# Fitting a minibinder to the strand edge of a sigma 54 modulation protein

The surface in question was a stretch of β-strands, with a helix and a short loop alongside, on the sigma 54 modulation protein / S30EA ribosomal protein from the Microgenomates group. It offered an exposed strand edge, a patch of nonpolar side chains and a border rich in arginine.

The target sequence: MGIMELVMRIGFLWSGLDNKKERREGVVRKRLMSLGRLLSNFSKESQRARVGIYKRERWGYRVKFEMELPGKKIFAEGKGKDLIKTVVEVREKVKRQIKGHVERLRGN

The starting 65-residue minibinder: EVEVVKPTKEDGSEAIYRSEDFTITYTYKDGEVTANVTTKDGGEPSEKTVRLAWRLYDELEKKLQ

Predicted complex (target, then binder):
């Protein structure tokens, strides 16, 4: 039974993009949920992410990702003109940090 | 300087924090809270403002548990 035990919780903070449809928050969430597979060895309380998305007229989007894992604070950010592309770039940075942290824990 | 309008679990509910330099609006939908920060000058909110927004976000989530 425990079928949906890997659901990562993501909180969103937006600035500069008041039109909720343009945010595509559901799409952004879906892109980030793939990180959940890397977190299977951590408690659900550790699977909380904070994502800040900021739109600026001249440089597009800034995306910041934060998560507290046992023994490490995960933080990554990126900037780009395309919202979804920028989110994916940040996700890859986060993925590297999580994998490195998991491997360090296993080496003990 | 703080105004909380309707911190409930009902879909479409909002809570608002107003300051001279920024406004933070929280929207509840499908068990999720989303924050929006609007600055007076239209710029990116400061780190201090973002930290406050996440602090209040956590407080709202606790009330909605």
């Amino acid at each position: 039974m425990g079928i949906m035990e890997l659901v990562m919780r993501i909180g969103f903070l937006w600035s500069g993009l008041d039109n909720k449809k343009e945010r595509r928050e559901g799409v952004v969430r879906k892109r980030l949920m793939s990180l959940g597979r890397l977190l299977s060895n951590f408690s659900k309380e550790s699977q909380r992410a904070r994502v800040g998305i900021y739109k600026r007229e001249r440089w597009g989007y800034r995306v910041k990702f934060e998560m507290e894992l046992p023994g490490k604070k995960i933080f990554a950010e990126g900037k780009g003109k395309d919202l979804i592309k920028t989110v994916v770039e940040v996700r890859e940075k986060v993925k590297r940090q999580i994998k490195g942290h998991v491997e360090r824990l296993r080496g003990n | 300087e703080v105004e909380v309008v309707k911190p409930t679990k009902e879909d479409g509910s909002e809570a608002i924090y107003r300051s001279e330099d920024f406004t933070i609006t929280y929207t509840y939908k499908d068990g999720e809270v989303t924050a929006n920060v609007t600055t007076k000058d239209g710029g990116e909110p400061s780190e201090k403002t973002v930290r406050l927004a996440w602090r209040l976000y956590d407080e709202l989530e606790k009330k909605l548990q």

The binder's third strand paired with the target's backbone at Phe12 and Trp14. Its helix lay across the target's Gly11 and Leu13, and the loop leading into that helix reached the target's Tyr54 and Arg62.

All structures and effects described here were computed, not measured. Each variant was made from the working design, the best one so far, and compared with it. Changes always refer to binder residues.

## The helix and the neighbouring strand

The first variant was p.Pro45Ser + p.Glu47Tyr + p.Glu61Leu. Pro45 had rested on the target's Ser15 and Tyr54, Glu61 had formed salt bridges with the target's Arg9 and Arg48, and Glu47 had no steady partner. Predicted binding was sharply down, and no reliable pose emerged. Leucine cannot pair with arginine as glutamate does, and serine is more flexible than proline, so either could have contributed.

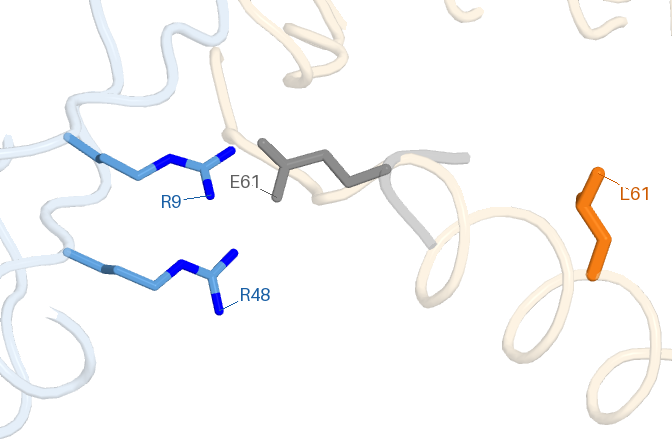
p.Glu61Leu laid onto the earlier pose near the target's Arg9 and Arg48, with the old side chain gray, the new one orange and target residues blue. Each close-up shows one of several predicted models, with close polar atoms joined by dashes; the text counts only contacts that most of the models share.

In p.Thr27Ile + p.Ala35Leu + p.Glu47Asp, Thr27 had grazed the target's Lys20, while Ala35 had sat against target Leu13 and made backbone hydrogen bonds with Phe12 and Trp14. In silico, affinity declined relative to the working design. Leu35 kept those contacts, Ile27 still grazed Lys20, and Asp47 gained a salt bridge with target Lys64. However, the binder's Asn36 lost its hydrogen bond to target Asp18, and its Tyr57 left Gly11. The bulkier leucine may have nudged the binder out of place.

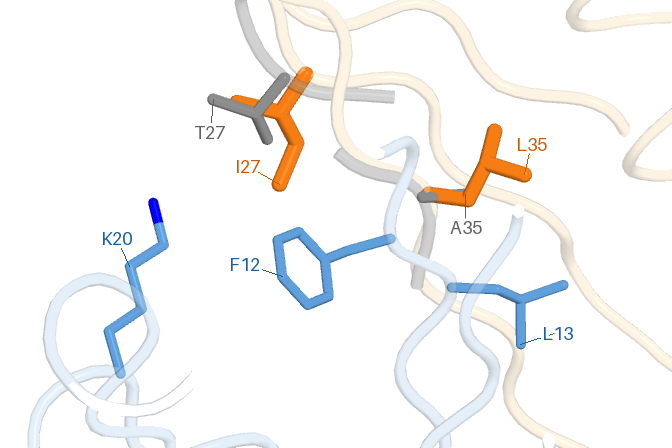
p.Ala35Leu and p.Thr27Ile with the target's Phe12, Leu13 and Lys20.

Next came p.Trp54Asp + p.Glu61Arg + p.Gln65His. The binder's Trp54 had covered the target's Gly11, Phe12, Leu13 and Arg50, Glu61 had its arginine partners, and Gln65 had no regular contact. Modelled binding was greatly diminished, leaving no trustworthy pose. A small acid in place of a broad ring and a positive charge facing arginines were both plausible causes.

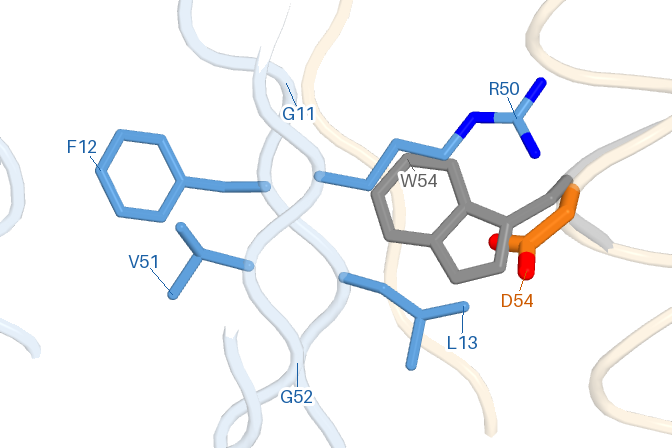
p.Trp54Asp laid onto the earlier pose, with target residues including Gly11, Phe12, Leu13 and Arg50.

The pair p.Gly43Tyr + p.Trp54Val replaced the same tryptophan and a loop glycine that had brushed target Ser15. This variant showed much weaker predicted binding and could not be placed with confidence. Valine is nonpolar but probably too small to cover the patch, although the new tyrosine may also have disturbed the loop.

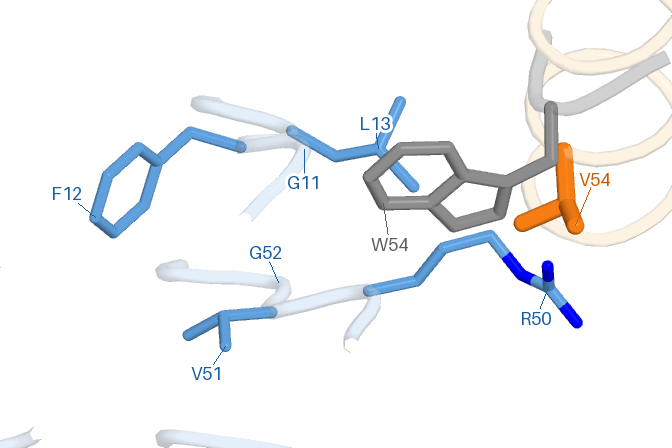
p.Trp54Val with target residues including Gly11, Phe12, Leu13 and Arg50.

In p.Val2Asn + p.Glu20Lys + p.Glu32Lys, only Glu32 had a steady partner, packing against the target's Arg29 in a salt bridge. The computed call was that binding went up, and this became the working design. Lys32 still lay against Arg29, now with like charges close together, while Asn2 and Lys20 of the binder made no lasting contact. The contacts did not explain the gain, but the salt bridge appeared dispensable.

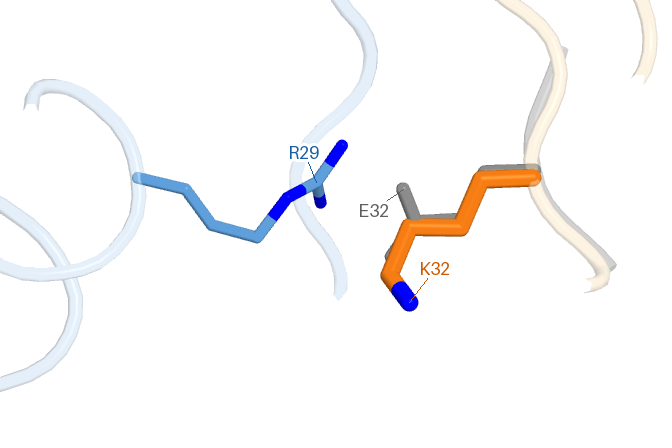
p.Glu32Lys beside the target's Arg29.

The variant p.Pro45Ala + p.Tyr57Trp + p.Glu61Asn altered the proline on target Ser15 and Tyr54, the tyrosine on target Gly11, and the arginine-bound glutamate. Its modelled affinity fell far below the working design's. Trp57 still covered Gly11, but Ala45 only skimmed Ser15 and Asn61 had no steady partner. The binder's Glu44 stopped packing on target Tyr54 and Arg62, and its Thr34 traded packing on target Glu25 for Phe12. The grip seemed to have loosened at both ends of the helix.

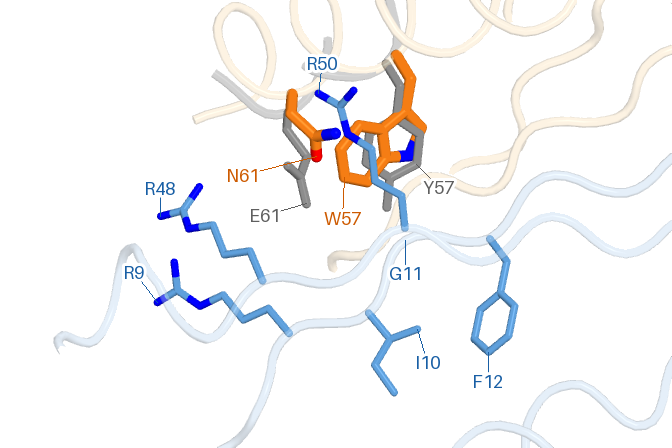
p.Tyr57Trp and p.Glu61Asn with target residues including Arg9, Gly11 and Arg48.

## The strand pairing and its surroundings

In p.Ala35Val + p.Val37Ile + p.Trp54Arg, all three original residues had touched target Leu13, and Val37 had also hydrogen bonded through its backbone to target Trp14 and Ser15. Predicted binding dropped steeply, with no dependable pose. Two enlarged side chains may have crowded the strand pairing, while arginine brought a positive charge near the target's Arg50.

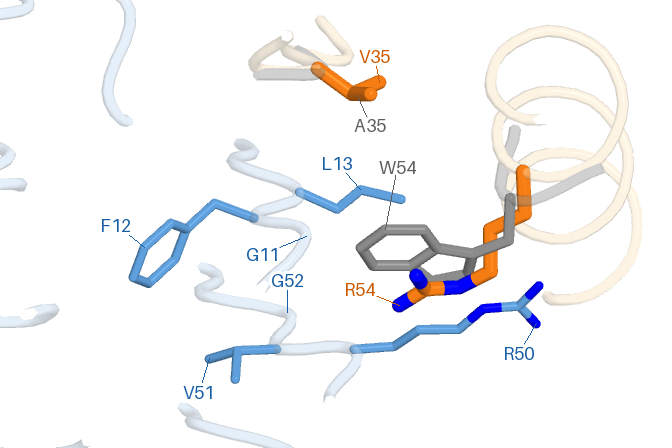
p.Trp54Arg and p.Ala35Val with target residues including Phe12, Leu13 and Arg50.

The changes p.Lys32Gln + p.Thr34Glu + p.Trp54Val removed the lysine beside target Arg29, a threonine hydrogen bonded to target Glu25, and the central tryptophan. The variant showed greatly reduced binding in the prediction, and its placement was uncertain. Valine again offered little cover, and Glu34 would have set one acid against another.

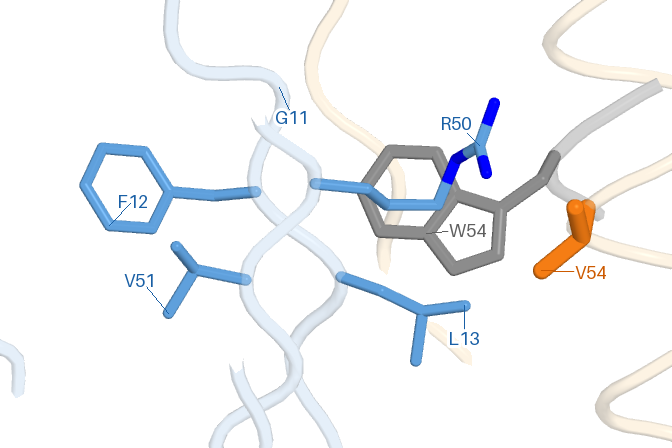
p.Trp54Val with the target's Gly11, Phe12, Leu13, Arg50 and Val51.

With p.Thr34Ile + p.Ala35Met + p.Glu61Lys, the contacts at stake were those to the target's Glu25, strand edge and arginines, respectively. The prediction had binding far down. Ile34 only brushed target Trp14, Arg23 and Glu25. Met35 kept Leu13 and the backbone bond to Trp14 but lost the one to Phe12, and Lys61 found no partner. The binder's Val50 gained packing on Leu13, while its Asp58 lost a salt bridge with Arg48. Losing several polar links probably outweighed the added packing.

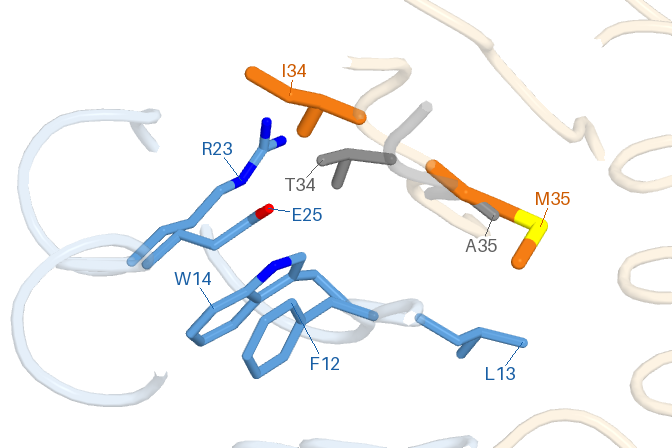
p.Ala35Met and p.Thr34Ile with the target's Phe12, Leu13, Trp14, Arg23 and Glu25.

## The loops and the arginine border

The pair p.Glu44Lys + p.Asp58Tyr replaced two acids. Glu44 had packed on target Tyr54 and formed a salt bridge with Arg62, and Asp58 had paired with target Arg48 and Arg50. Computed affinity declined. Lys44 merely grazed target Arg56, while Tyr58 packed against both of the aspartate's former partners. Packing apparently could not make up for the missing charge pairs.

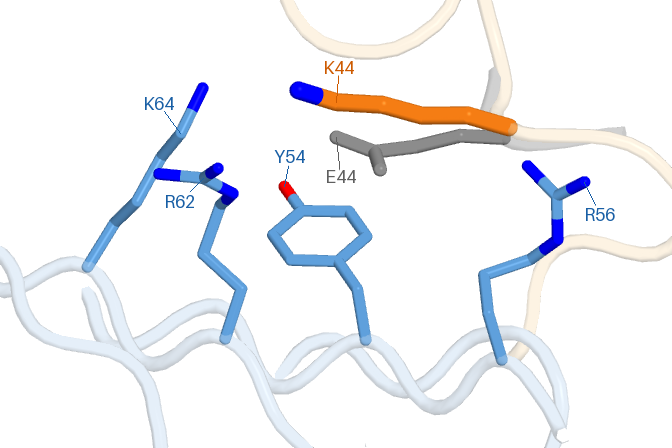
p.Glu44Lys with the target's Tyr54, Arg56, Arg62 and Lys64.

In p.Val37Tyr + p.Glu44Asp + p.Tyr57Asp, the old residues had contacted the target's strand edge, its Tyr54 and Arg62, and its Gly11, respectively. Modelled binding was severely diminished, and no convincing pose remained. Tyrosine may have been too large beside Leu13, and Asp44 kept the charge with a shorter reach, but the effects could not be separated.

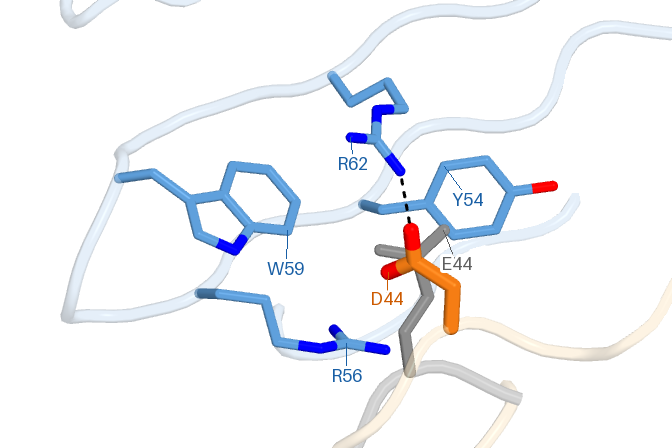
p.Glu44Asp with the target's Tyr54, Arg56, Trp59 and Arg62.

The variant p.Glu1Gln + p.Pro7Leu + p.Tyr57Arg changed two residues without steady contacts and the tyrosine on target Gly11. It showed improved predicted binding and was carried forward. Arg57 only lightly touched target Ile10, Gly11 and Phe12, and Gln1 and Leu7 gained no partners. Elsewhere, the binder's Glu14 formed a salt bridge with target Lys20, Thr34 packed on target Phe12, and Asn36 packed on target Arg23, though Asp58 lost Arg48. The binder may have settled better along its strands, with no single change clearly responsible.

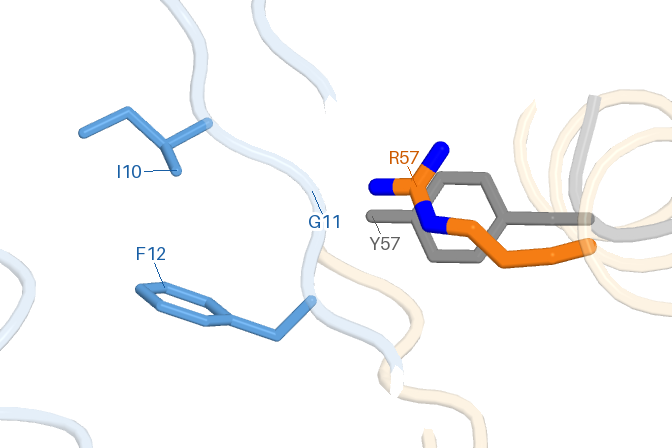
p.Tyr57Arg with the target's Ile10, Gly11 and Phe12.

In p.Gly31Val + p.Glu44His, Gly31 had made a backbone hydrogen bond to target Arg9, and Glu44 had held target Tyr54 and Arg62. The computed verdict was weaker binding. Val31 only brushed Arg9, and His44 packed on target Tyr54 and Trp59 without the salt bridge. Each loop had lost a polar link, which likely explained the decline.

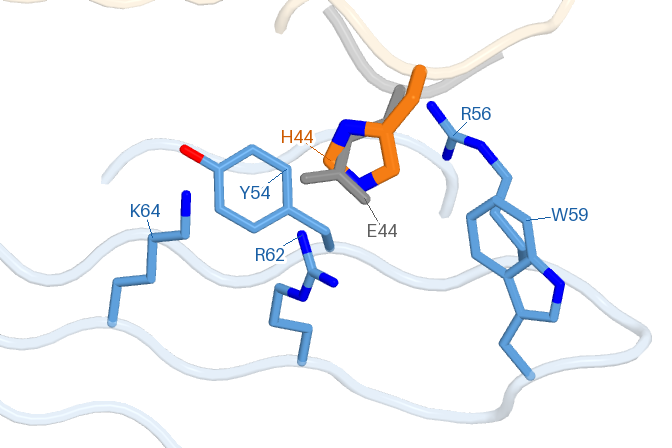
p.Glu44His with target residues including Tyr54, Trp59 and Arg62.

The set p.Thr27Gln + p.Gly31Val + p.Thr34Trp altered the light touch on target Lys20, the backbone bond to target Arg9, and the threonine on target Phe12 and Glu25. In silico, affinity fell a long way. Trp34 kept a hydrogen bond and packing with Glu25 but left Phe12, Gln27 grazed target Lys20 and Arg23, and Val31 had no steady contact. The binder's Val50 gained Leu13, but Glu14 lost its salt bridge, Lys32 its packing on Arg29, and Ala35 its packing on Leu13. The large ring may have pushed the strands out of position.

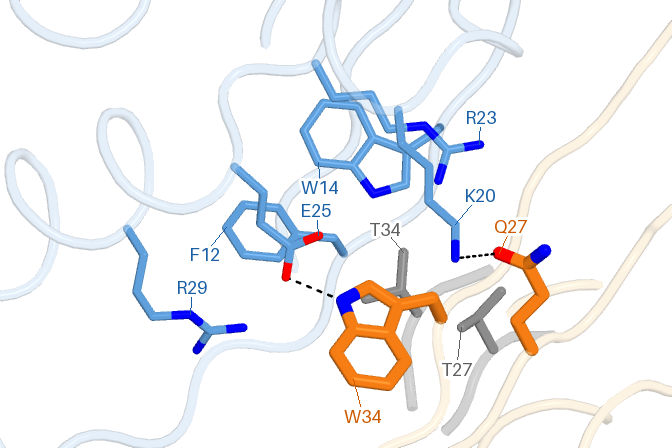
p.Thr34Trp and p.Thr27Gln with target residues including Phe12, Lys20, Arg23 and Glu25.

In p.Glu44Lys + p.Arg57Asn + p.Glu61Gln, the glutamates had paired with target Arg62 and Arg9, and Arg57 had skimmed the strand around target Gly11. Predicted binding was heavily reduced. Lys44 sat near the like charge of Arg62, Asn57 just reached target Phe12, and Gln61 had no regular partner. Glutamine closely matches glutamate in shape, which suggested that position 61 needed the charge itself, though the other changes could share the blame.

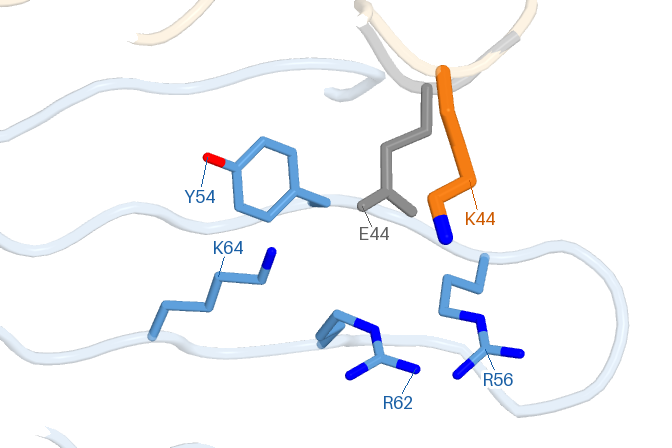
p.Glu44Lys near the target's Tyr54, Arg56, Arg62 and Lys64.

## The periphery and the central contacts

Neither residue replaced in p.Gly43Ser + p.Lys63Glu had a steady target contact in the working design. The variant showed essentially unchanged binding in the prediction and was not kept. Ser43 and Glu63 also had no partners, consistent with little effect on the interface.

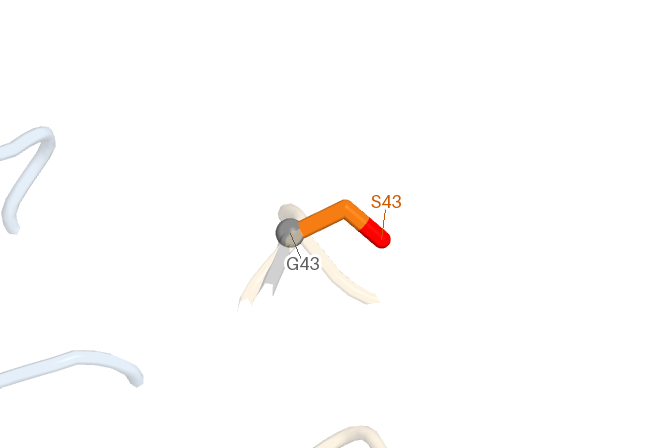
p.Gly43Ser, with no target residue close enough to draw.

The pair p.Val4Leu + p.Phe22Tyr likewise altered residues with no steady hold on the target. Predicted binding was up, and this became the working design. Neither new side chain made a lasting target contact, so the contacts gave no direct explanation. An effect on the binder's own fold was possible.

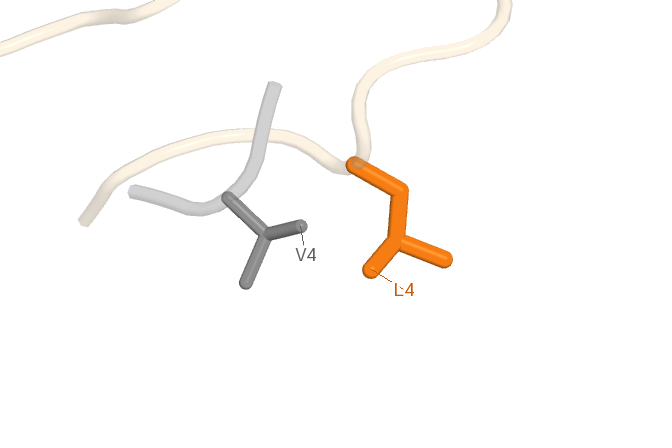
p.Val4Leu with the old binder laid onto the new pose and no target residue close enough to draw.

By the time of p.Thr27Val + p.Glu44Ala + p.Glu61Lys, Thr27 was hydrogen bonded to target Lys20. Glu44 packed on target Tyr54 and Arg56 while pairing with Arg62, and Glu61 paired with target Arg9. Modelled affinity declined sharply. Val27 and Lys61 had no steady partners, and Ala44 only brushed Arg56. The binder's Gly31 also lost its bond to Arg9, and Thr34 its packing on Glu25. Removing three polar anchors together was the likely cause.

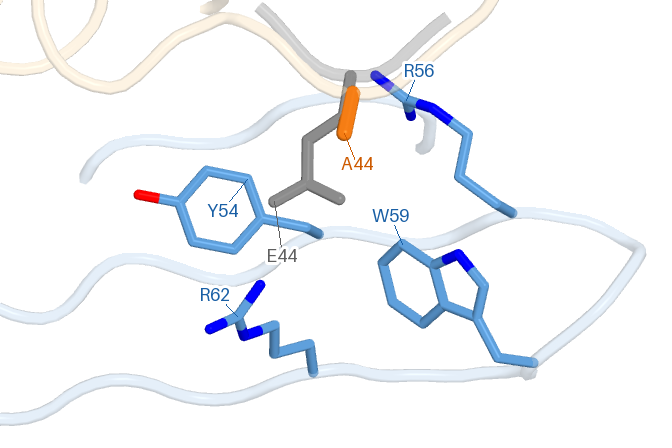
p.Glu44Ala with the target's Tyr54, Arg56, Trp59 and Arg62.

In p.Ala35Met + p.Trp54Glu, the alanine had paired with the target's strand edge, and the tryptophan had covered target Gly11, Phe12, Leu13, Arg50 and Val51. Computed binding was greatly diminished, with no reliable pose. Even with Arg50 nearby, an acid was probably a poor substitute for the ring, and methionine may have crowded the strand.

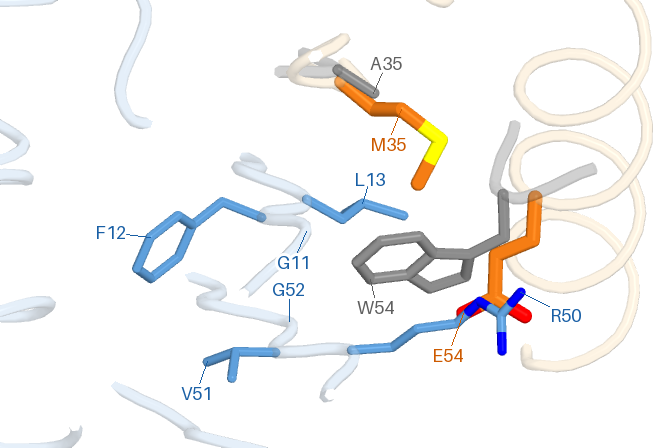
p.Trp54Glu and p.Ala35Met with target residues including Phe12, Leu13, Arg50 and Val51.

## What this target wanted from a binder

The best design overall carried p.Glu1Gln + p.Val2Asn + p.Val4Leu + p.Pro7Leu + p.Glu20Lys + p.Phe22Tyr + p.Glu32Lys + p.Tyr57Arg. Its predicted binding was far better than the starting design's, and its interface was modelled with confidence.

Its sequence: QNELVKLTKEDGSEAIYRSKDYTITYTYKDGKVTANVTTKDGGEPSEKTVRLAWRLRDELEKKLQ

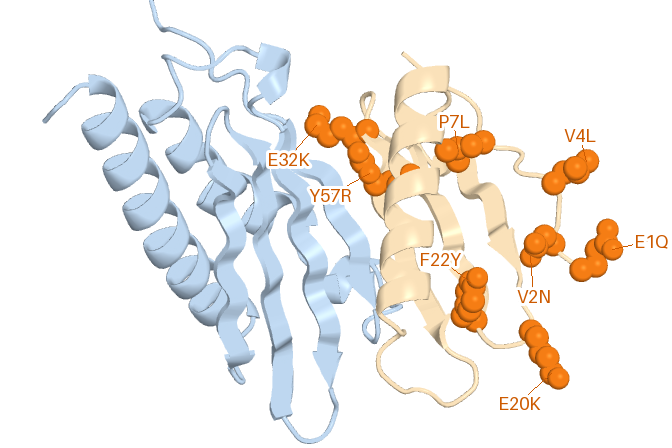
The final complex, with the target pale blue, the binder pale orange and side chains that differ from the start as orange spheres.

Because changes always came in groups, the preferences at each position were inferences. At the centre, the predictions favored a broad aromatic side chain at binder position 54, over the target's Gly11 to Leu13. Every variant lacking that tryptophan lost a reliable pose. They also favored compact residues along the paired strand: Ala35 and Val37 against target Leu13, with Thr34 hydrogen bonding to target Glu25. Asn36, never varied, bonded to target Asp18 and Arg23.

Around that centre, the predictions favored acids facing the target's arginines, with Glu44 at Arg62, Asp58 at Arg50 and Glu61 at Arg9. Pro45 rested on target Tyr54, Gly31 offered its backbone to Arg9, and Thr27 and Glu14 held target Lys20. Positions 32 and 57 tolerated positive side chains, and the other retained changes lay outside the steady contacts.

The things to avoid, going by the predictions, were a smaller or charged replacement for Trp54, extra bulk on the paired strand, and neutral or positive residues at binder positions 44, 58 and 61.